The target was a DUF2007 domain-containing protein from the Terrabacteria group: MSDDIVFLMSAPNEPMARFWEQVLSDEGIPALVRPGGPGAGGWGSVATFAHDLFVRQSDLERAREIVADDDDQDVADP

The starting binder was a nanobody, numbered sequentially along its chain: QVQLVESGGGLVQAGGSLRLSCAASRRDFSIYVMAWFRQAPGKEREFVAKIKWNDGGTTYGDSVKGRFTISRDNAEYLVYLQMDSLKPEDTAVYYCAADVIYMRDDELEADYYWGQGTQVTVSS

The two are predicted to dock like this:
Amino acid sequence: MSDDIVFLMSAPNEPMARFWEQVLSDEGIPALVRPGGPGAGGWGSVATFAHDLFVRQSDLERAREIVADDDDQDVADP
Amino acid sequence: QVQLVESGGGLVQAGGSLRLSCAASRRDFSIYVMAWFRQAPGKEREFVAKIKWNDGGTTYGDSVKGRFTISRDNAEYLVYLQMDSLKPEDTAVYYCAADVIYMRDDELEADYYWGQGTQVTVSS
Repeated sequence: MSDDIVFLMSAPNEPMARFWEQVLSDEGIPALVRPGGPGAGGWGSVATFAHDLFVRQSDLERAREIVADDDDQDVADP
Repeated sequence: QVQLVESGGGLVQAGGSLRLSCAASRRDFSIYVMAWFRQAPGKEREFVAKIKWNDGGTTYGDSVKGRFTISRDNAEYLVYLQMDSLKPEDTAVYYCAADVIYMRDDELEADYYWGQGTQVTVSS
């Protein structure tokens, strides 16, 4: 039985999605970037800005902590 | 391998309705998007509708908007196309397609899969 692959987050553009993909890869978490929003699947639209990231279910909670830590770093108690 | 199987095509009078179904043959992958396309003889394949699997978000081609409805059954790995107010110009082979994600060689990958098609014929 395979580990399920699940949605992690939507990034506002491809460079941000690739940034998070690299951050997760550096932590040993495989991730996949796909066109998101109205451009999901690349069908029915030629333009897409948002990109979705996917990870294994077994990595989901750890991946969420990694991306939340970077987002929360500016708001954490100094 | 993922195999997609369409059903529900046939002959219908203009103004009538048909419901197409598409079933995925395997469950060891994650669906990201499922879609319907159509191709009339001598024409290029035309986008009809798509649905994001996780949130149900839909997009429709301009020629079918308001008349066709795409839907899904997540548990059974099924996607449907309800076609209402059918016109002779809707006559085509309708194809199901899927954008799926899976693990290969310790990496996540995506692929597109296509069904073999089901004929829809709308008579005047």

Every structure and change in binding described here was computed, not measured.

The first round combined V33P, G57F and A110Y. The binder's V33, in CDR1, had packed against target A40, G41 and W43, A110 in CDR3 had touched target R34, and G57 in CDR2 had no steady partner. The variant was a poorer predicted binder. It had no reliable pose, so its contacts offered no explanation.

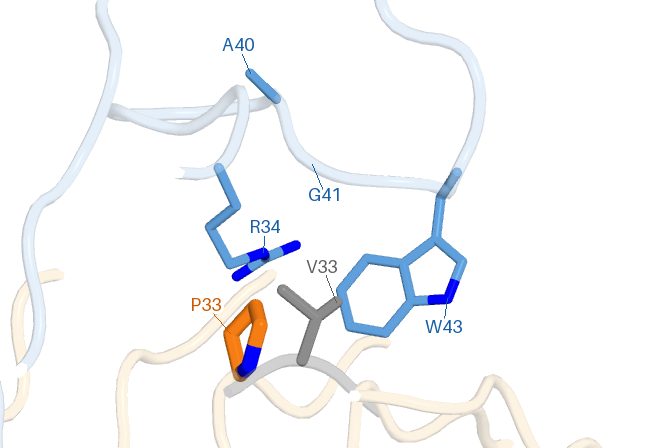
V33P beside target R34, A40, G41 and W43, with the old side chain gray, the new one orange and target residues blue. Each close-up shows one of several predicted models, with close polar atoms joined by dashes; some don't hold up in repeat predictions, and the text doesn't count them.

Round two tried A98I, at a CDR3 position that only grazed target W43. The substitution was predicted to be harmless, but no improvement, and was not kept. Isoleucine also only grazed the ring, so its bulk apparently bought nothing.

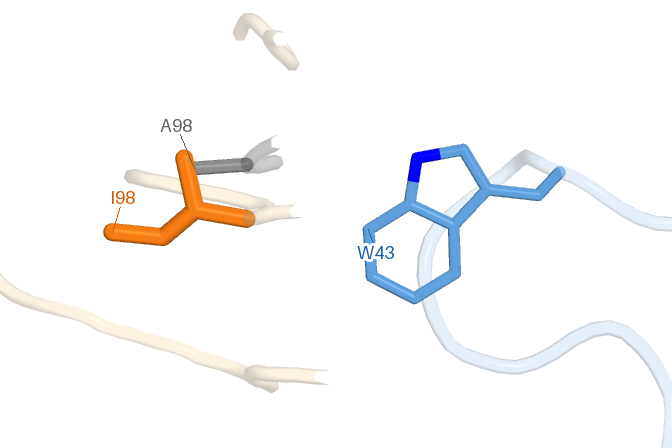
A98I near target W43.

Next came Y32E, D106L and E109P. The CDR1 tyrosine had packed against target R34, P35, A40, D52 and F54, hydrogen-bonding to D52 and the P35 backbone. In CDR3, D106 and E109 had brushed target P30 and L32, respectively. This combination underperformed in silico and found no dependable pose. Glutamate may have been repelled by target D52, though its effect was not isolated.

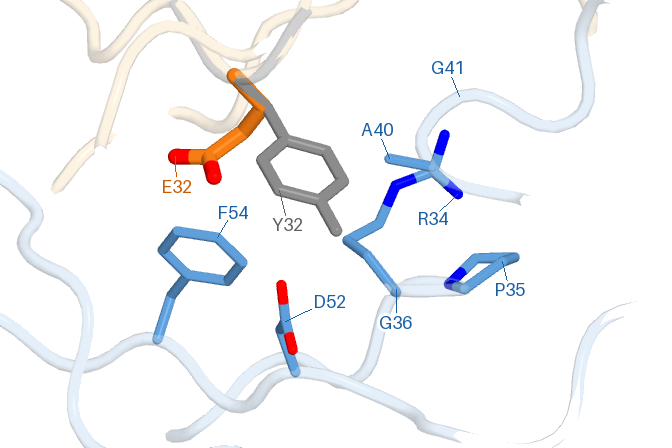
Y32E overlaid on the parent's pose, near target R34, P35, D52 and F54.

Round four brought K50M, N54W and D99K. In CDR2, K50 had hydrogen-bonded to the backbone of target P38, A40 and W43, while N54 skimmed target F7. D99, in CDR3, had formed a salt bridge with target R34 and leaned on W43. The set was predicted to be harmful, leaving the pose uncertain. Methionine cannot replace lysine's hydrogen bonds, and a lysine at 99 would face another positive charge, so either could have contributed.

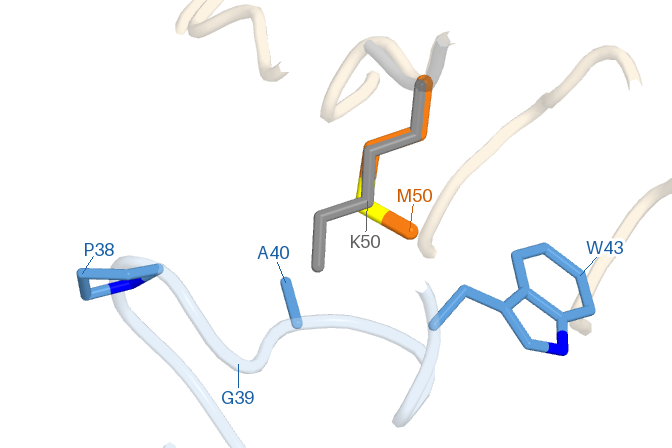
K50M overlaid on the parent's pose, near target P38, A40 and W43.

A110W, in round five, enlarged the alanine resting on target R34. It outperformed in silico and became the parent sequence. Tryptophan kept R34 and reached target L32, probably helping by covering more nonpolar surface on that strand.

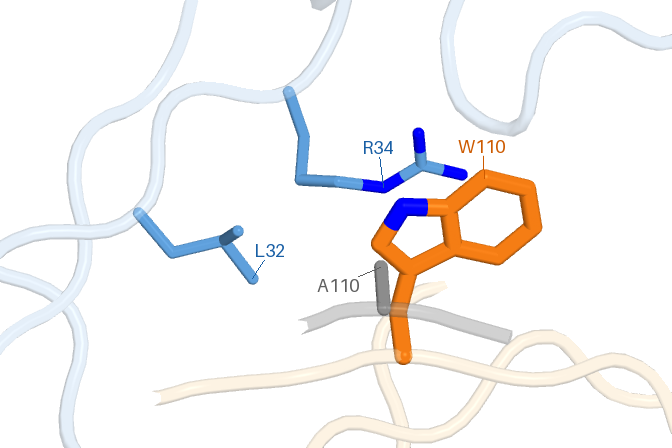
A110W beside target L32 and R34.

Round six paired T59S, at a CDR2 residue lightly touching target P38, with D99P, at the partner of target R34. The result was a far poorer predicted binder with no trustworthy pose. Proline removes the charge and constrains the backbone, making it a likelier cause than the mild serine substitution.

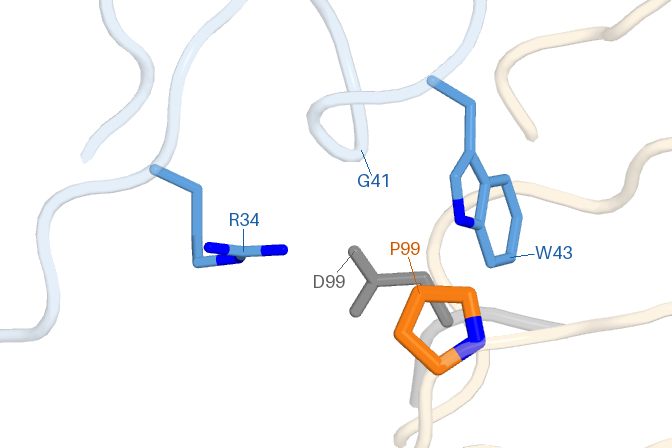
D99P overlaid on the parent's pose, near target R34, G41 and W43.

K50F and K52R followed. The binder's K50 had bonded to the target's loop backbone, and K52 had touched target A40 and formed a salt bridge with target D52. The pair was predicted to be very harmful, and no clear pose emerged. Phenylalanine's side chain cannot donate hydrogen bonds, and arginine, though still positive, may have fitted poorly.

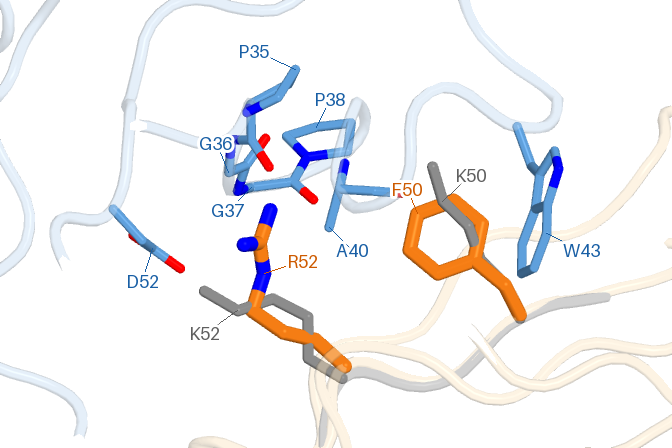
K50F and K52R overlaid on the parent's pose, near target P38, A40, W43 and D52.

Round eight made I101L and D106G in CDR3. I101 had sat against target I5, L32 and F54, while D106 barely reached target P30. This was a better predicted binder and became the parent sequence. Leucine held the same hydrophobic patch and added target R34, while glycine remained peripheral. Either closer packing or a more flexible loop could explain the gain.

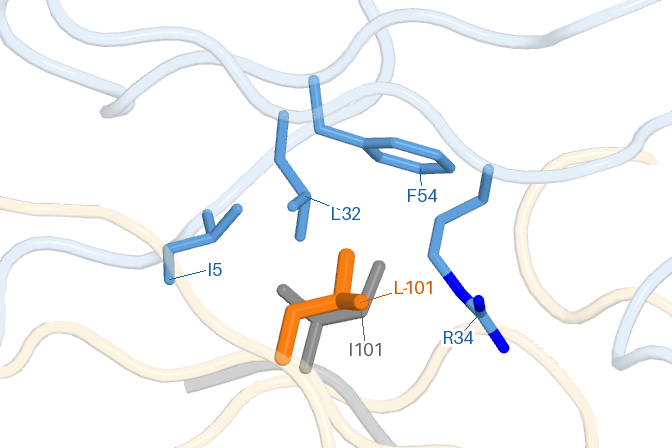
I101L among target I5, L32, R34 and F54.

Round nine tested Y32N, L108F and Y112F. Y32 still lay by target D52 and F54. In CDR3, L108 had packed against target I5, P30, A31, L32 and V55, and Y112 had touched target W43 and hydrogen-bonded to the G41 backbone. The variant underperformed in silico. Its pose shifted: N32 retained only F54, F108 traded V55 for R56, and F112 lacked the hydrogen bond. The binder's K50 also lost its bonds to P38 and A40, so the cost may have been spread across the interface.

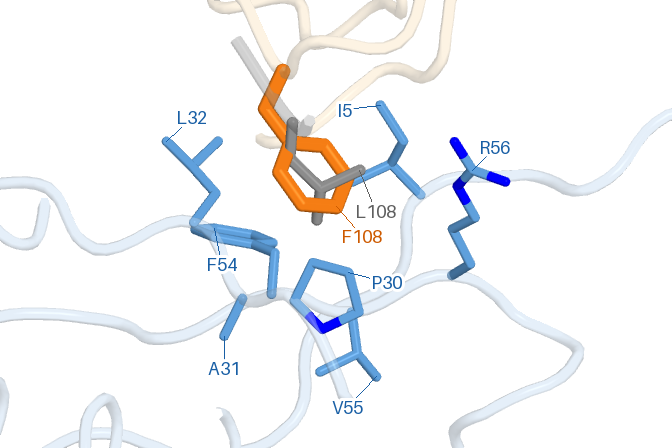
L108F beside target I5, P30, L32, V55 and R56.

Y32S, V33A and M103E came next. Y32 had bonded to target P35 and D52, V33 had touched target A40, G41 and W43, and M103 in CDR3 had rested on target R56. Together they were predicted to be helpful, giving a new parent sequence. E103 formed a salt bridge with R56, while S32 kept R34 and F54, and A33 kept W43. The binder's K50 and K52 gained backbone bonds to target G37 and G36, respectively, though K50 lost P38. The new charge pair, more room for the target's glycine-rich loop, or both may have helped.

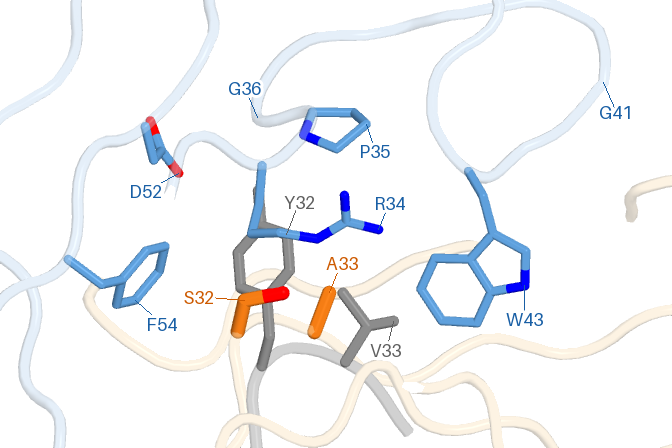
Y32S and V33A near target R34, G36, W43, D52 and F54.

Round eleven combined A35S, K52R and D99R. A35, in CDR1, had packed on target W43, while K52 and D99 had paired with target D52 and R34. The design underperformed badly in silico, without a convincing pose. Arginine facing R34 was a plausible cause, consistent with the earlier substitutions at 99, though none of those was tested alone.

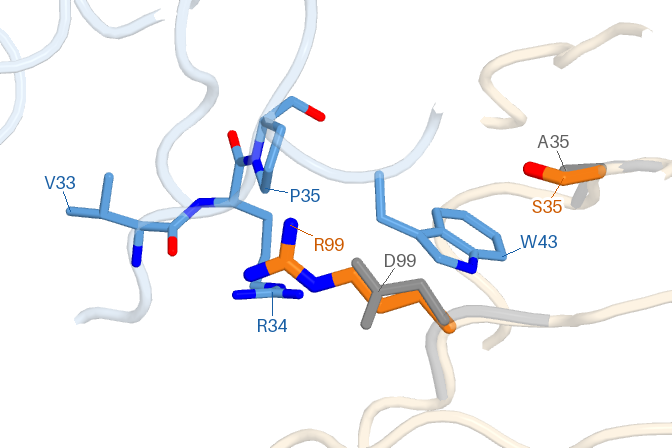
D99R and A35S overlaid on the parent's pose, near target R34, P35 and W43.

A33Y then changed only the alanine touching target W43. It made a poorer predicted binder. Tyrosine merely brushed target P35 and G37, and neither it nor the binder's K50 packed against W43. The ring was probably too large for this spot.

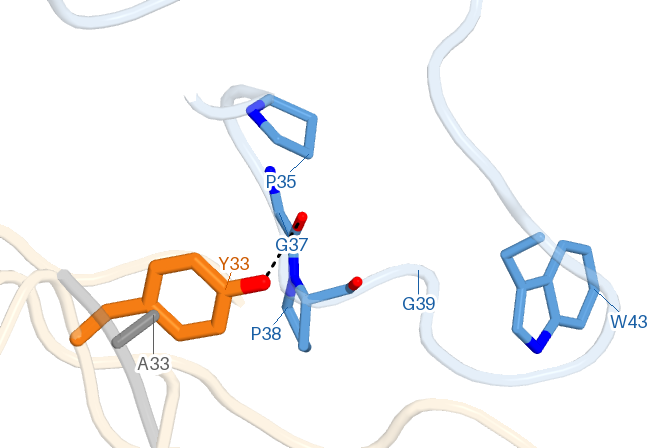
A33Y near target P35, G37 and W43.

Round thirteen introduced S32F, A35L and A97W. S32 had touched target R34 and F54, while A35 and CDR3's A97 had both met target W43. These substitutions were predicted to be very harmful, and the pose became unreliable. The larger side chains at 35 and 97 may have filled the space that W43 needed.

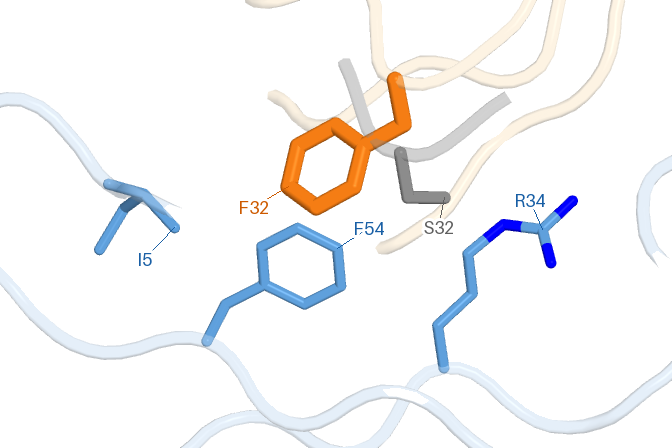
S32F beside target I5, R34 and F54.

Round fourteen tried S32I and A35L at two of the same sites, plus W110L, where tryptophan had covered target L32 and R34. The variant was a much poorer predicted binder, again lacking a credible pose. A35L recurred from the previous round, which suggested crowding near W43 without proving it.

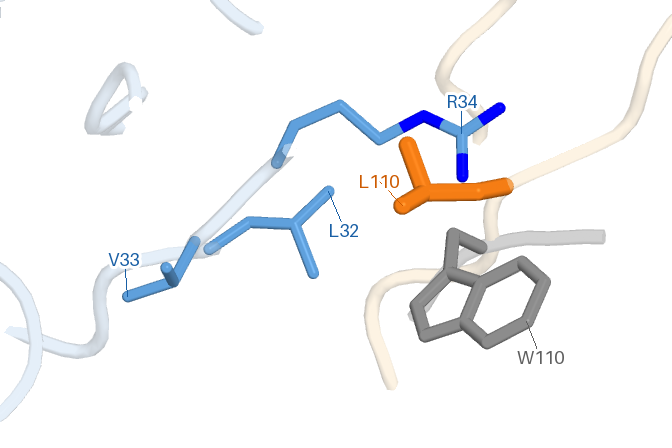
W110L beside target L32, V33 and R34.

A97Y, Y102L and W110Q followed, all in CDR3. A97 had packed on target W43, Y102 had grazed target I5, and W110 had spanned target L32 and R34. The trio fell far short of the parent sequence in silico. Y97 still met W43 and L102 still grazed I5, but Q110 lost L32, and the binder's K52 lost its bond to target G36. Such modest changes did not fully explain the drop, though bulk at 97 was again a suspect.

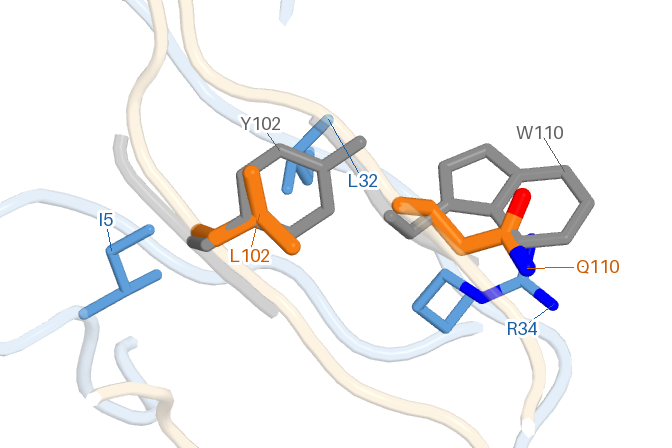
W110Q and Y102L near target I5, L32 and R34.

Round sixteen made E107K, W110A and Y112I in CDR3. E107 had brushed target R56, W110 had covered target L32 and R34, and Y112 had hydrogen-bonded to R34 and packed on target W43. The combination outperformed in silico and was kept. K107 had no steady contact, A110 retained only R34, and I112 only W43, while the binder's L101 lost R34. These losses did not explain the gain, but they showed that the once-helpful tryptophan was dispensable in this setting.

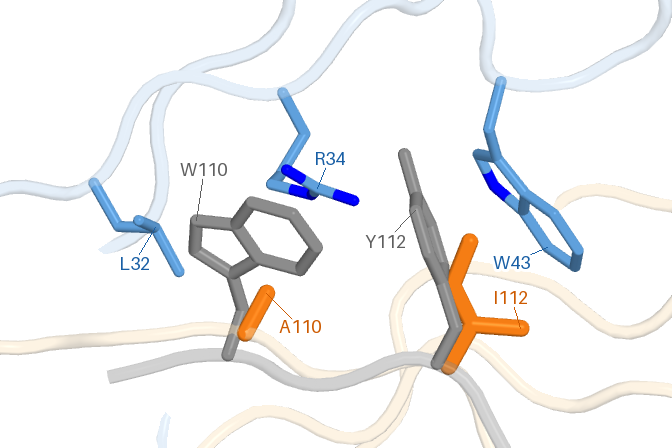
Y112I and W110A near target L32, R34 and W43.

That design was the best overall, a far better predicted binder than the start, with a moderately confident modelled interface. It carried Y32S, V33A, I101L, M103E, D106G, E107K and Y112I: QVQLVESGGGLVQAGGSLRLSCAASRRDFSISAMAWFRQAPGKEREFVAKIKWNDGGTTYGDSVKGRFTISRDNAEYLVYLQMDSLKPEDTAVYYCAADVLYERDGKLEADIYWGQGTQVTVSS

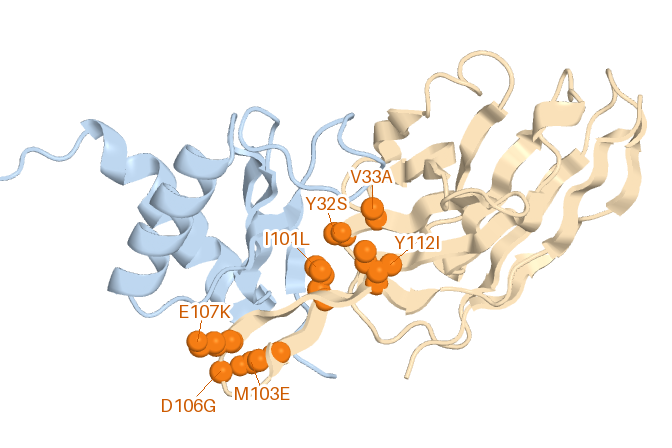
The final complex, with the target pale blue, the binder pale orange and side chains that differ from the start as orange spheres.

The predictions favored a roomy nonpolar pocket for target W43, lined by the binder's A33, A35, A97, I112 and framework F37. They also favored aliphatic side chains at 101 and 108 against the target's hydrophobic patch around I5 and L32. Complementary charges completed the interface: binder D99 with target R34, K52 with target D52, and E103 with target R56. Binder K50 hydrogen-bonded to the target's glycine-rich loop, and S30 to the backbone of target I5. Serine sufficed at 32, and either alanine or tryptophan could serve at 110, depending on the rest of the sequence.

The predictions argued against bulk at 33, 35 or 97, and against replacing K50, K52 or D99. Of these warnings, only the one against tyrosine at 33 rested on a substitution tested alone.